# Point mutations in a minibinder against crotonobetainyl-CoA--carnitine CoA-transferase

The target was crotonobetainyl-CoA--carnitine CoA-transferase.

Target sequence: MTEYNYKQETKASDEMMAHRQKLYRLFADRPMPDEQLLTCLGLYMRSSALAKILFVNELYELILNIPGVIMEFGTWWGQNLVLFENLRAIYEPFNQSRRVIGFDSFKGYVDIAGCDRQSETIKFGGYTVSEGYQNYLEQLVDFHEKNNILGNIKKHEVVEGDVCQTVPKFFKDNPETIVALAYFDLAVYKPTKICLEAIKPHLIRGSVVMFDELNSKDYPGETVAFKEVLKSEKFTLRKSRYMTDRTMAIMD

Starting minibinder: GDITIEEFIARAEQALADAEEIGLTPNEILIIESFIKYYKNHLDDAPELMFENSVKKFRAIIASKQ

Predicted structure:
């Protein structure tokens, strides 16, 4: 499975990366039946992976009393989208209007601007996924929704395409949309700005806007876009208790 | 109060059997059918919070008909 171009920056030492490969080998050589693996996935989570899941739950708890949809800009492999689907089932099994919507080109970084820093990840189209992956992700999210209460009512969507075009079009076609949670993982300036401008009229008091790379030396584009679009709005900035570099803007 | 998943299923099935007498709407019937199907398949592993929310929803439906 090395034929795909998976580019991801890491600051871990070569020795730490070699140690992390041991967990991969333990997973690859696992002695358990496949049907048991799915009930025991925690065996293969490092603490950083567990913290990401706890953080997604932290976000869900913030919006329990907030009307509107959940939107993710930059779904990548779609772990968060699946987590939001199942968190809806746990917390709000009867909230038919809590749509979970993911937006991604499925082609990695695009539309690099002058304020964006060059990196190996950005230069080589990092965070791309396997060819045809959107359809696989749609099948995964659809499986989980149909396995949950009210599963015959479709409350998820995976939107493929350049978010600079798909996200404004979504709100043109759905002007009634309220955004309870907007999860930004686009890293670069232009797509982040366009998506922020598109959602701004659809935010309400209590809406949560989360940025994966706010105040980042390596990915300054989200900070620049945030400052340009939301600076005049009233909000409270809050750091995650599970992922200290994640910033949530809670709209006043 | 305290109700087991099996007891909840039984109460919900009885409500479906009495749906016309109770005055359940088509949407309420869909909700009840859906969680009965879910809990019959998850007797041992249903998330507790999901179950609490389902019991609360069912009781609210029934209370609205009194």
């Amino acid at each position: 499975m090395t034929e795909y171009n998976y580019k991801q920056e890491t600051k871990a030492s070569d020795e730490m990366m070699a140690h992390r490969q041991k967990l991969y080998r333990l997973f690859a050589d696992r002695p358990m039946p496949d049907e048991q693996l799915l009930t025991c996935l925690g065996l293969y989570m490092r603490s950083s992976a567990l913290a990401k899941i706890l953080f997604v739950n932290e976000l869900y708890e913030l919006i329990l009393n907030i009307p509107g949809v959940i939107m993710e800009f930059g779904t990548w492999w779609g772990q968060n989208l699946v987590l939001f689907e199942n968190l809806r089932a746990i917390y709000e099994p009867f909230n038919q209007s809590r749509r979970v919507i993911g937006f991604d080109s499925f082609k990695g970084y695009v539309d690099i601007a002058g304020c964006d820093r060059q990196s190996e990840t950005i230069k080589f189209g990092g965070y791309t996924v396997s060819e045809g992956y959107q359809n696989y992700l749609e099948q995964l999210v659809d499986f989980h929704e149909k396995n949950n209460i009210l599963g015959n009512i479709k409350k998820h969507e995976v939107v493929e395409g350049d978010v600079c075009q798909t996200v404004p079009k979504f709100f043109k076609d759905n002007p009634e949309t309220i955004v309870a949670l907007a999860y930004f993982d686009l890293a670069v300036y232009k797509p982040t700005k366009i998506c922020l401008e598109a959602i701004k009229p659809h935010l309400i008091r209590g809406s949560v806007v989360m940025f994966d790379e706010l105040n980042s030396k390596d990915y300054p584009g989200e900070t620049v876009a945030f400052k340009e679009v939301l600076k005049s709005e009233k909000f409270t900035l809050r750091k995650s208790r599970y992922m200290t570099d994640r910033t949530m803007a809670i709209m006043d | 109060g305290d109700i087991t998943i099996e007891e909840f299923i039984a109460r919900a099935e009885q409500a479906l059997a009495d749906a016309e007498e109770i005055g359940l709407t088509p949407n309420e019937i869909l909700i009840i059918e859906s969680f009965i199907k879910y809990y019959k398949n998850h007797l041992d592993d249903a998330p507790e919070l999901m179950f609490e929310n389902s019991v609360k929803k069912f009781r609210a439906i029934i209370a609205s008909k009194q």

All structures and binding effects described here came from a prediction model and are plausible estimates, not measurements.

## 1. G1S

Relative to the starting design, the initial template, G1S made the predicted interaction neither stronger nor weaker. This N-terminal loop position had no stable contact with the target as either glycine or serine. Binder P47, N53 and S54 lost their packing against target I90, P93 and F94, respectively, at no evident cost, suggesting that those contacts were marginal. The mutation was not retained.

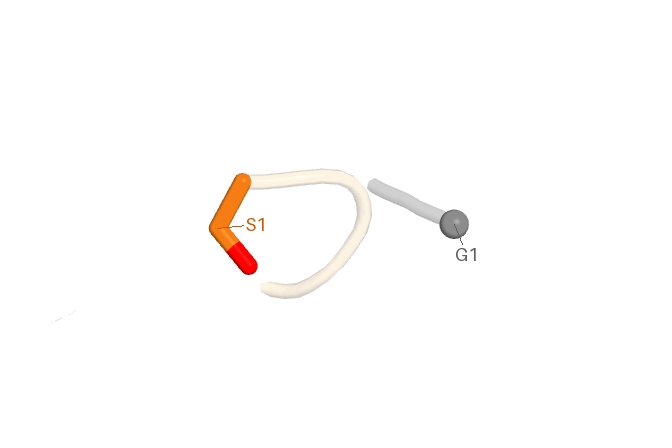
G1S with the old binder laid onto the new pose, the old side chain in gray and the new in orange; target residues, blue in close-ups, are too distant to be drawn here. Dashes in these pictures mark polar contacts in a single prediction; a bond that most other predictions lack is treated as absent in the text.

## 2. N53L

With N53L, predicted binding weakened sharply. Binder N53, in helix 3, had hydrogen-bonded to the backbone of target I90 and Y91 and rested against P93. Leucine lay against target Y91 and P93, but its side chain cannot form hydrogen bonds, and the nonpolar contact apparently did not compensate. The template kept N53.

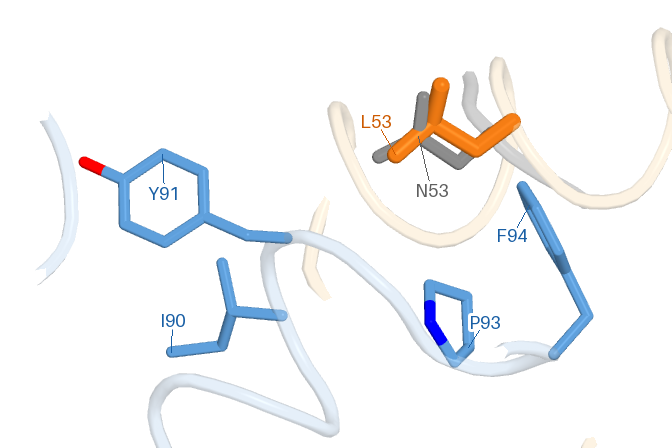
N53L beside target I90, Y91, P93 and F94.

## 3. L49M

The effect of L49M was to reduce predicted binding greatly. In the template, L49 of helix 3 sat against target I90 and Y91, whereas the mutant could not be placed reliably on the target. Methionine is also hydrophobic, so the branched, less flexible shape of leucine may have mattered. The mutant was discarded.

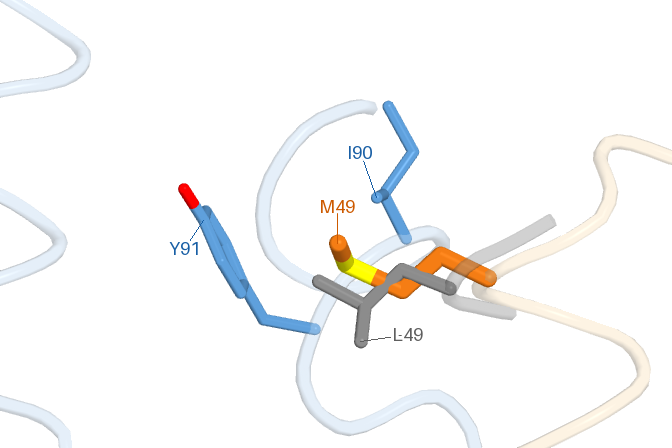
L49M beside target I90 and Y91.

## 4. Y38I

The Y38I mutant was predicted to bind far worse than the template. Binder Y38, in helix 2, had covered N148 and I149 in a target loop, and no dependable binding mode emerged with isoleucine. A shorter, β-branched side chain probably could not replace the broad face of the ring. Y38 stayed.

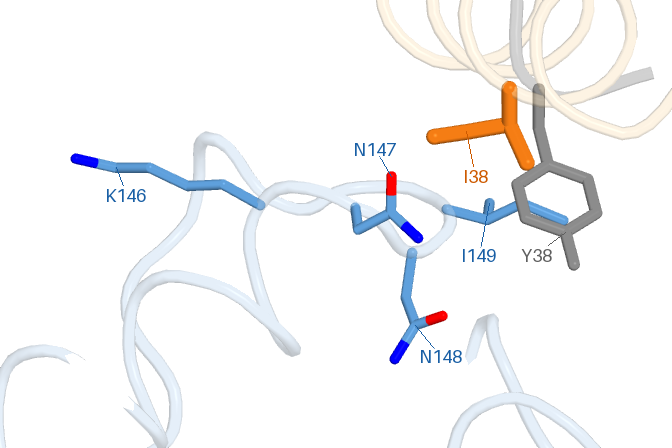
Y38I with target K146, N147, N148 and I149.

## 5. F35K

Relative to the template, F35K made the modelled interaction much weaker. Binder F35, in helix 2, had contacted target F94 and I149, while the position of the mutant on the target was uncertain. Lysine would bring a charge into this hydrophobic patch, a plausible reason for the loss. The template was unchanged.

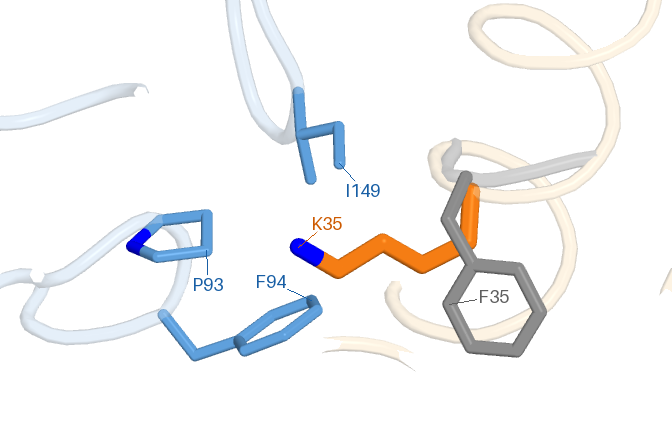
F35K, laid onto the earlier design's pose, with target P93, F94 and I149.

## 6. H42A

With H42A, computed binding weakened. H42, in a binder loop, had only grazed target N147, and alanine made no lasting contact. Binder P47, N53 and S54 lost the same packing as in the neutral G1S mutant, so the contacts did not clearly explain the decline. H42 was kept.

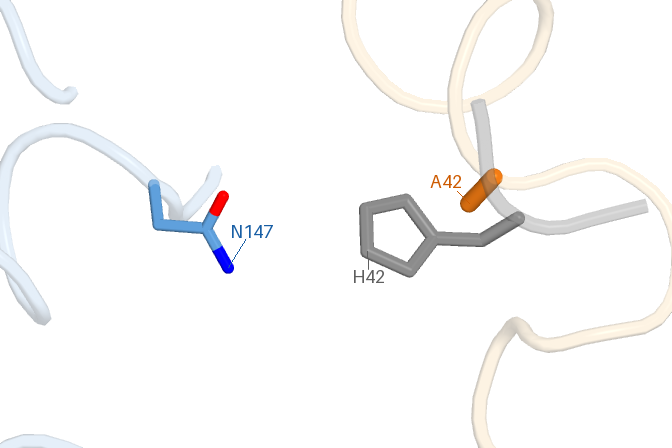
H42A near target N147.

## 7. F35A

What F35A did to predicted binding was improve it. Alanine at this helix 2 position still touched target F94 but no longer reached I149, which remained in contact with binder Y38, Y39 and M50. The phenyl ring may have crowded the interface, whereas a methyl group offered a small, uncharged surface and suited the helix. The F35A mutant became the template.

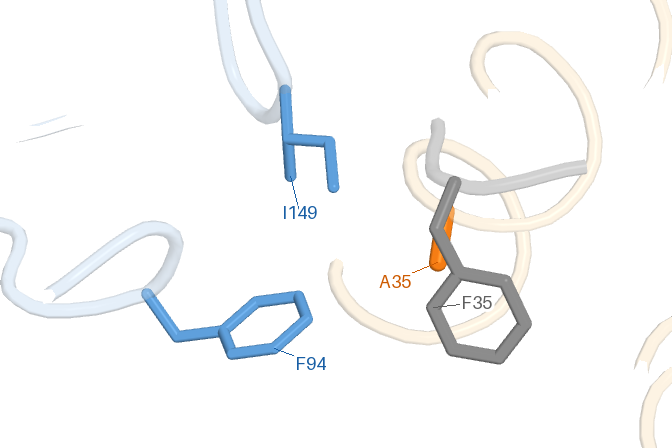
F35A with target F94 and I149.

## 8. Y38L

The Y38L mutant was predicted to bind much worse than the new template. Leucine in helix 2 met target N148 and I149, as tyrosine had, and only the apparently marginal contact of binder P47 with target I90 disappeared. The contacts therefore explained little. Together with Y38I, the result suggested that this site needed the reach, flat ring or hydroxyl of tyrosine. The mutation was dropped.

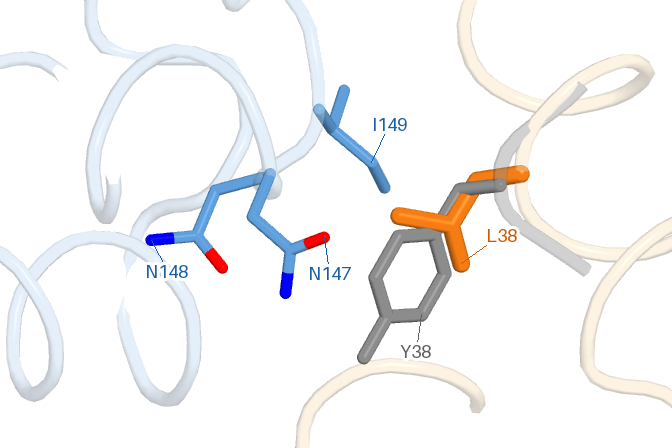
Y38L with target N147, N148 and I149.

## 9. K57G

Relative to the template, K57G made the predicted interaction stronger. Binder K57, in helix 3, had lain against target F94, which glycine only brushed. New packing appeared between binder I61 and target F94, binder N53 and target Y91, and binder L30 and target I153. Glycine usually destabilizes a helix, but removing a long, charged side chain may have let the binder settle more closely around target F94. The template now carried F35A and K57G.

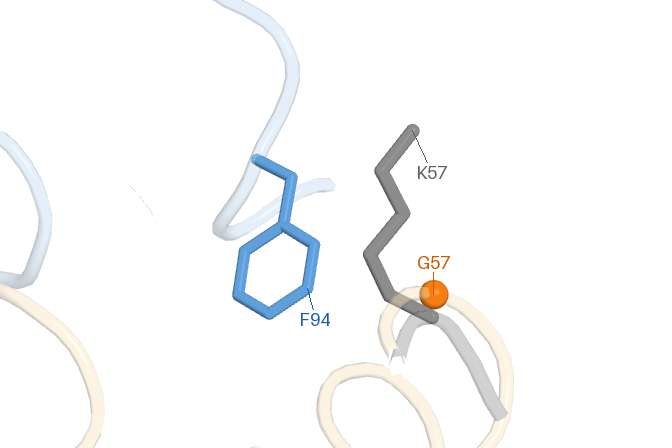
K57G beside target F94.

## 10. M50W

With M50W, modelled binding fell steeply. Binder M50, in helix 3, had bridged separate target segments, touching A89 and I90 in one and I149 in the other. The mutant gave no trustworthy complex, perhaps because a rigid indole could not fit the space occupied by a slender, flexible chain. M50 was retained.

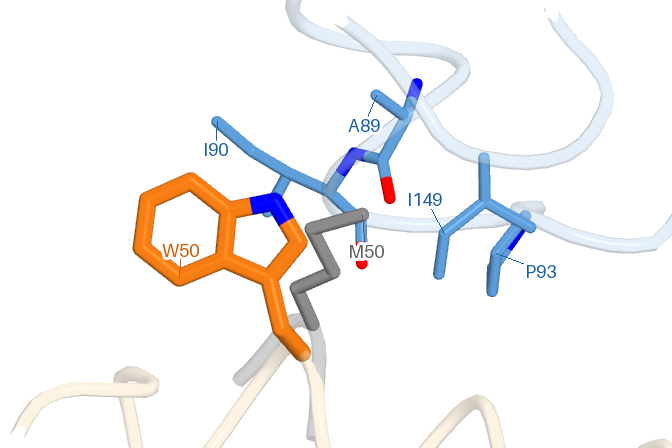
M50W among target A89, I90, P93 and I149.

## 11. A35F

The effect of A35F, which restored the original helix 2 residue in the presence of G57, was to reduce predicted binding greatly. Alanine had touched target F94, whereas phenylalanine touched I149 instead. Binder N27 lost a hydrogen bond to target Q96, and binder L30 and Y38 lost contact with target I153 and N148, respectively. These losses along helix 2 suggested that the ring displaced it, consistent with the earlier gain from F35A. A35 stayed.

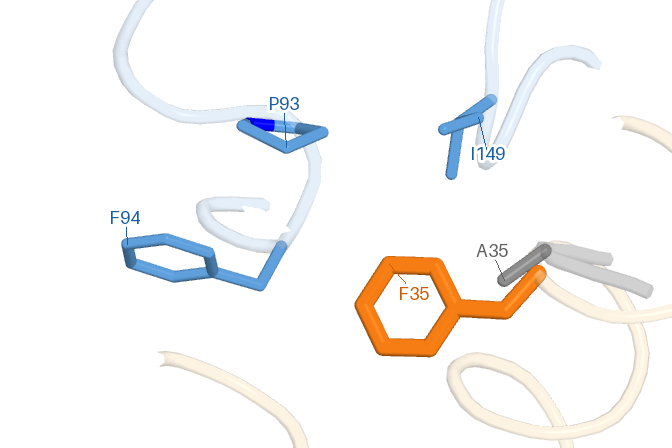
A35F with target P93, F94 and I149.

## 12. M50Q

The M50Q mutant was predicted to bind worse than the template. Glutamine in helix 3 preserved the packing against target A89 and I90 and added a hydrogen bond to the A89 backbone, but lost contact with target I149. The new bond apparently did not repay the cost of placing an amide in a hydrophobic site and breaking the bridge between target segments. The mutant was set aside.

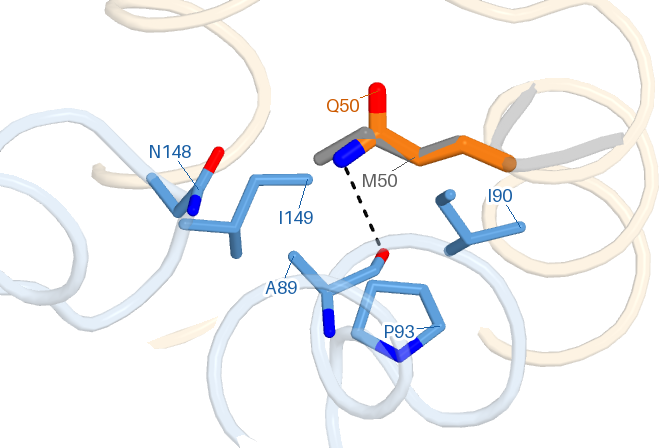
M50Q among target A89, I90, P93, N148 and I149.

## 13. N53W

Relative to the template, N53W made the computed interaction weaker. Tryptophan in helix 3 still lay against target Y91 and P93 but gave up the hydrogen bonds to the backbone of I90 and Y91. Binder M50 gained contact with target P93, while binder I61 separated from target F94. As with leucine, nonpolar surface seemed an inadequate substitute for the bonds of the amide. N53 was kept.

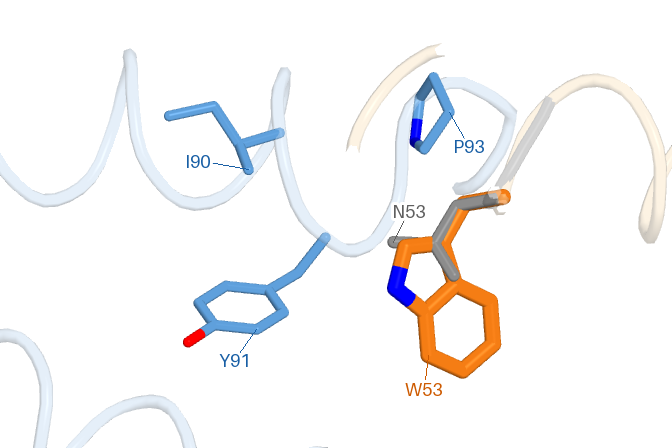
N53W beside target I90, Y91 and P93.

## 14. S34I

With S34I, predicted binding weakened severely. Binder S34, in helix 2, had touched target L150 and hydrogen-bonded to its backbone. Isoleucine contacted target L150 and N152 without that bond, and binder L30, Y38 and M50 lost contact with target I153, N148 and I149, respectively. The missing hydroxyl, the added bulk or both may have loosened the fit along this target loop. The template kept S34.

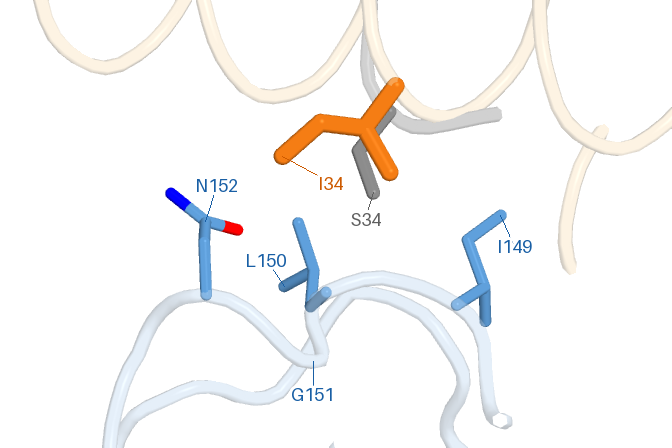
S34I with target I149, L150, G151 and N152.

## 15. S54I

What S54I did to modelled binding was reduce it greatly. Binder S54, in helix 3, had touched only target F94, while isoleucine reached P93 and I149 as well. However, binder A35 and I61 lost contact with target F94, and binder Y39 with target I149. The larger side chain probably acted as a wedge, gaining contacts at the expense of its neighbors. It was not adopted.

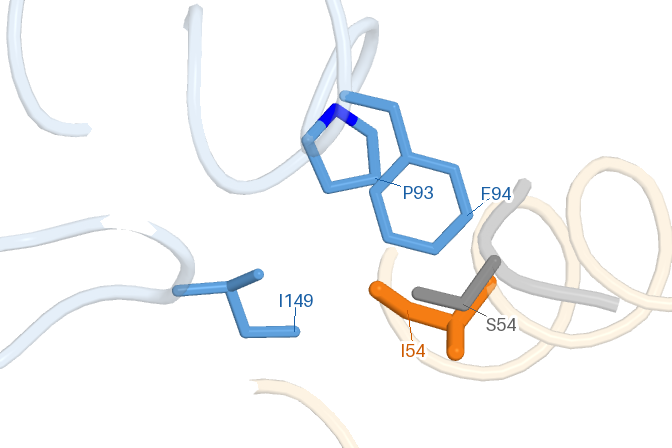
S54I with target P93, F94 and I149.

## Final design and interface preferences

The best design combined F35A and K57G. Its interface was modelled with confidence, and it was predicted to bind far better than the starting minibinder.

Final sequence: GDITIEEFIARAEQALADAEEIGLTPNEILIIESAIKYYKNHLDDAPELMFENSVKGFRAIIASKQ

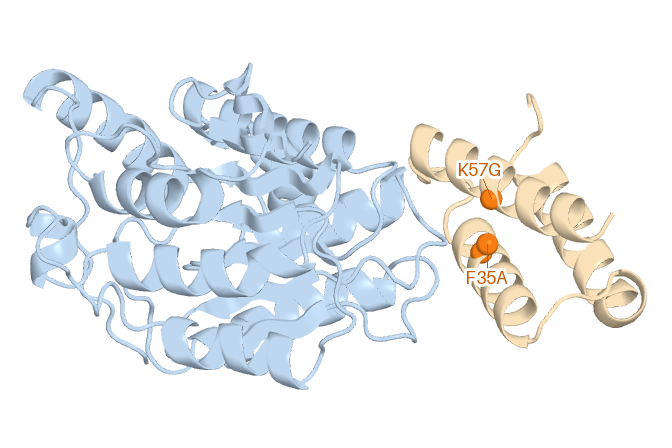
The whole final complex, with the target in pale blue, the binder in pale orange and the sites of F35A and K57G as orange spheres.

The predictions favored a binder whose helices 2 and 3 fitted closely over a largely hydrophobic target surface built around I90, Y91, F94, I149 and L150. The preferred packing residues on the binder were tyrosine at 38, leucine at 49 and a flexible, nonpolar methionine at 50. Compact polar side chains at binder 34 and 53, serine and asparagine, supplied hydrogen bonds to the target backbone. Binder N27, L30, I31, Y39 and I61 completed the interface, although their preferences were not tested.

Around target F94, the predictions favored small binder residues: alanine at 35, serine at 54 and glycine at 57. They disfavored bulk at these positions, including lysine at 35 or 57, as well as hydrophobic replacements for S34 and N53, aliphatic replacements for Y38, methionine at 49, and a polar or oversized residue at 50.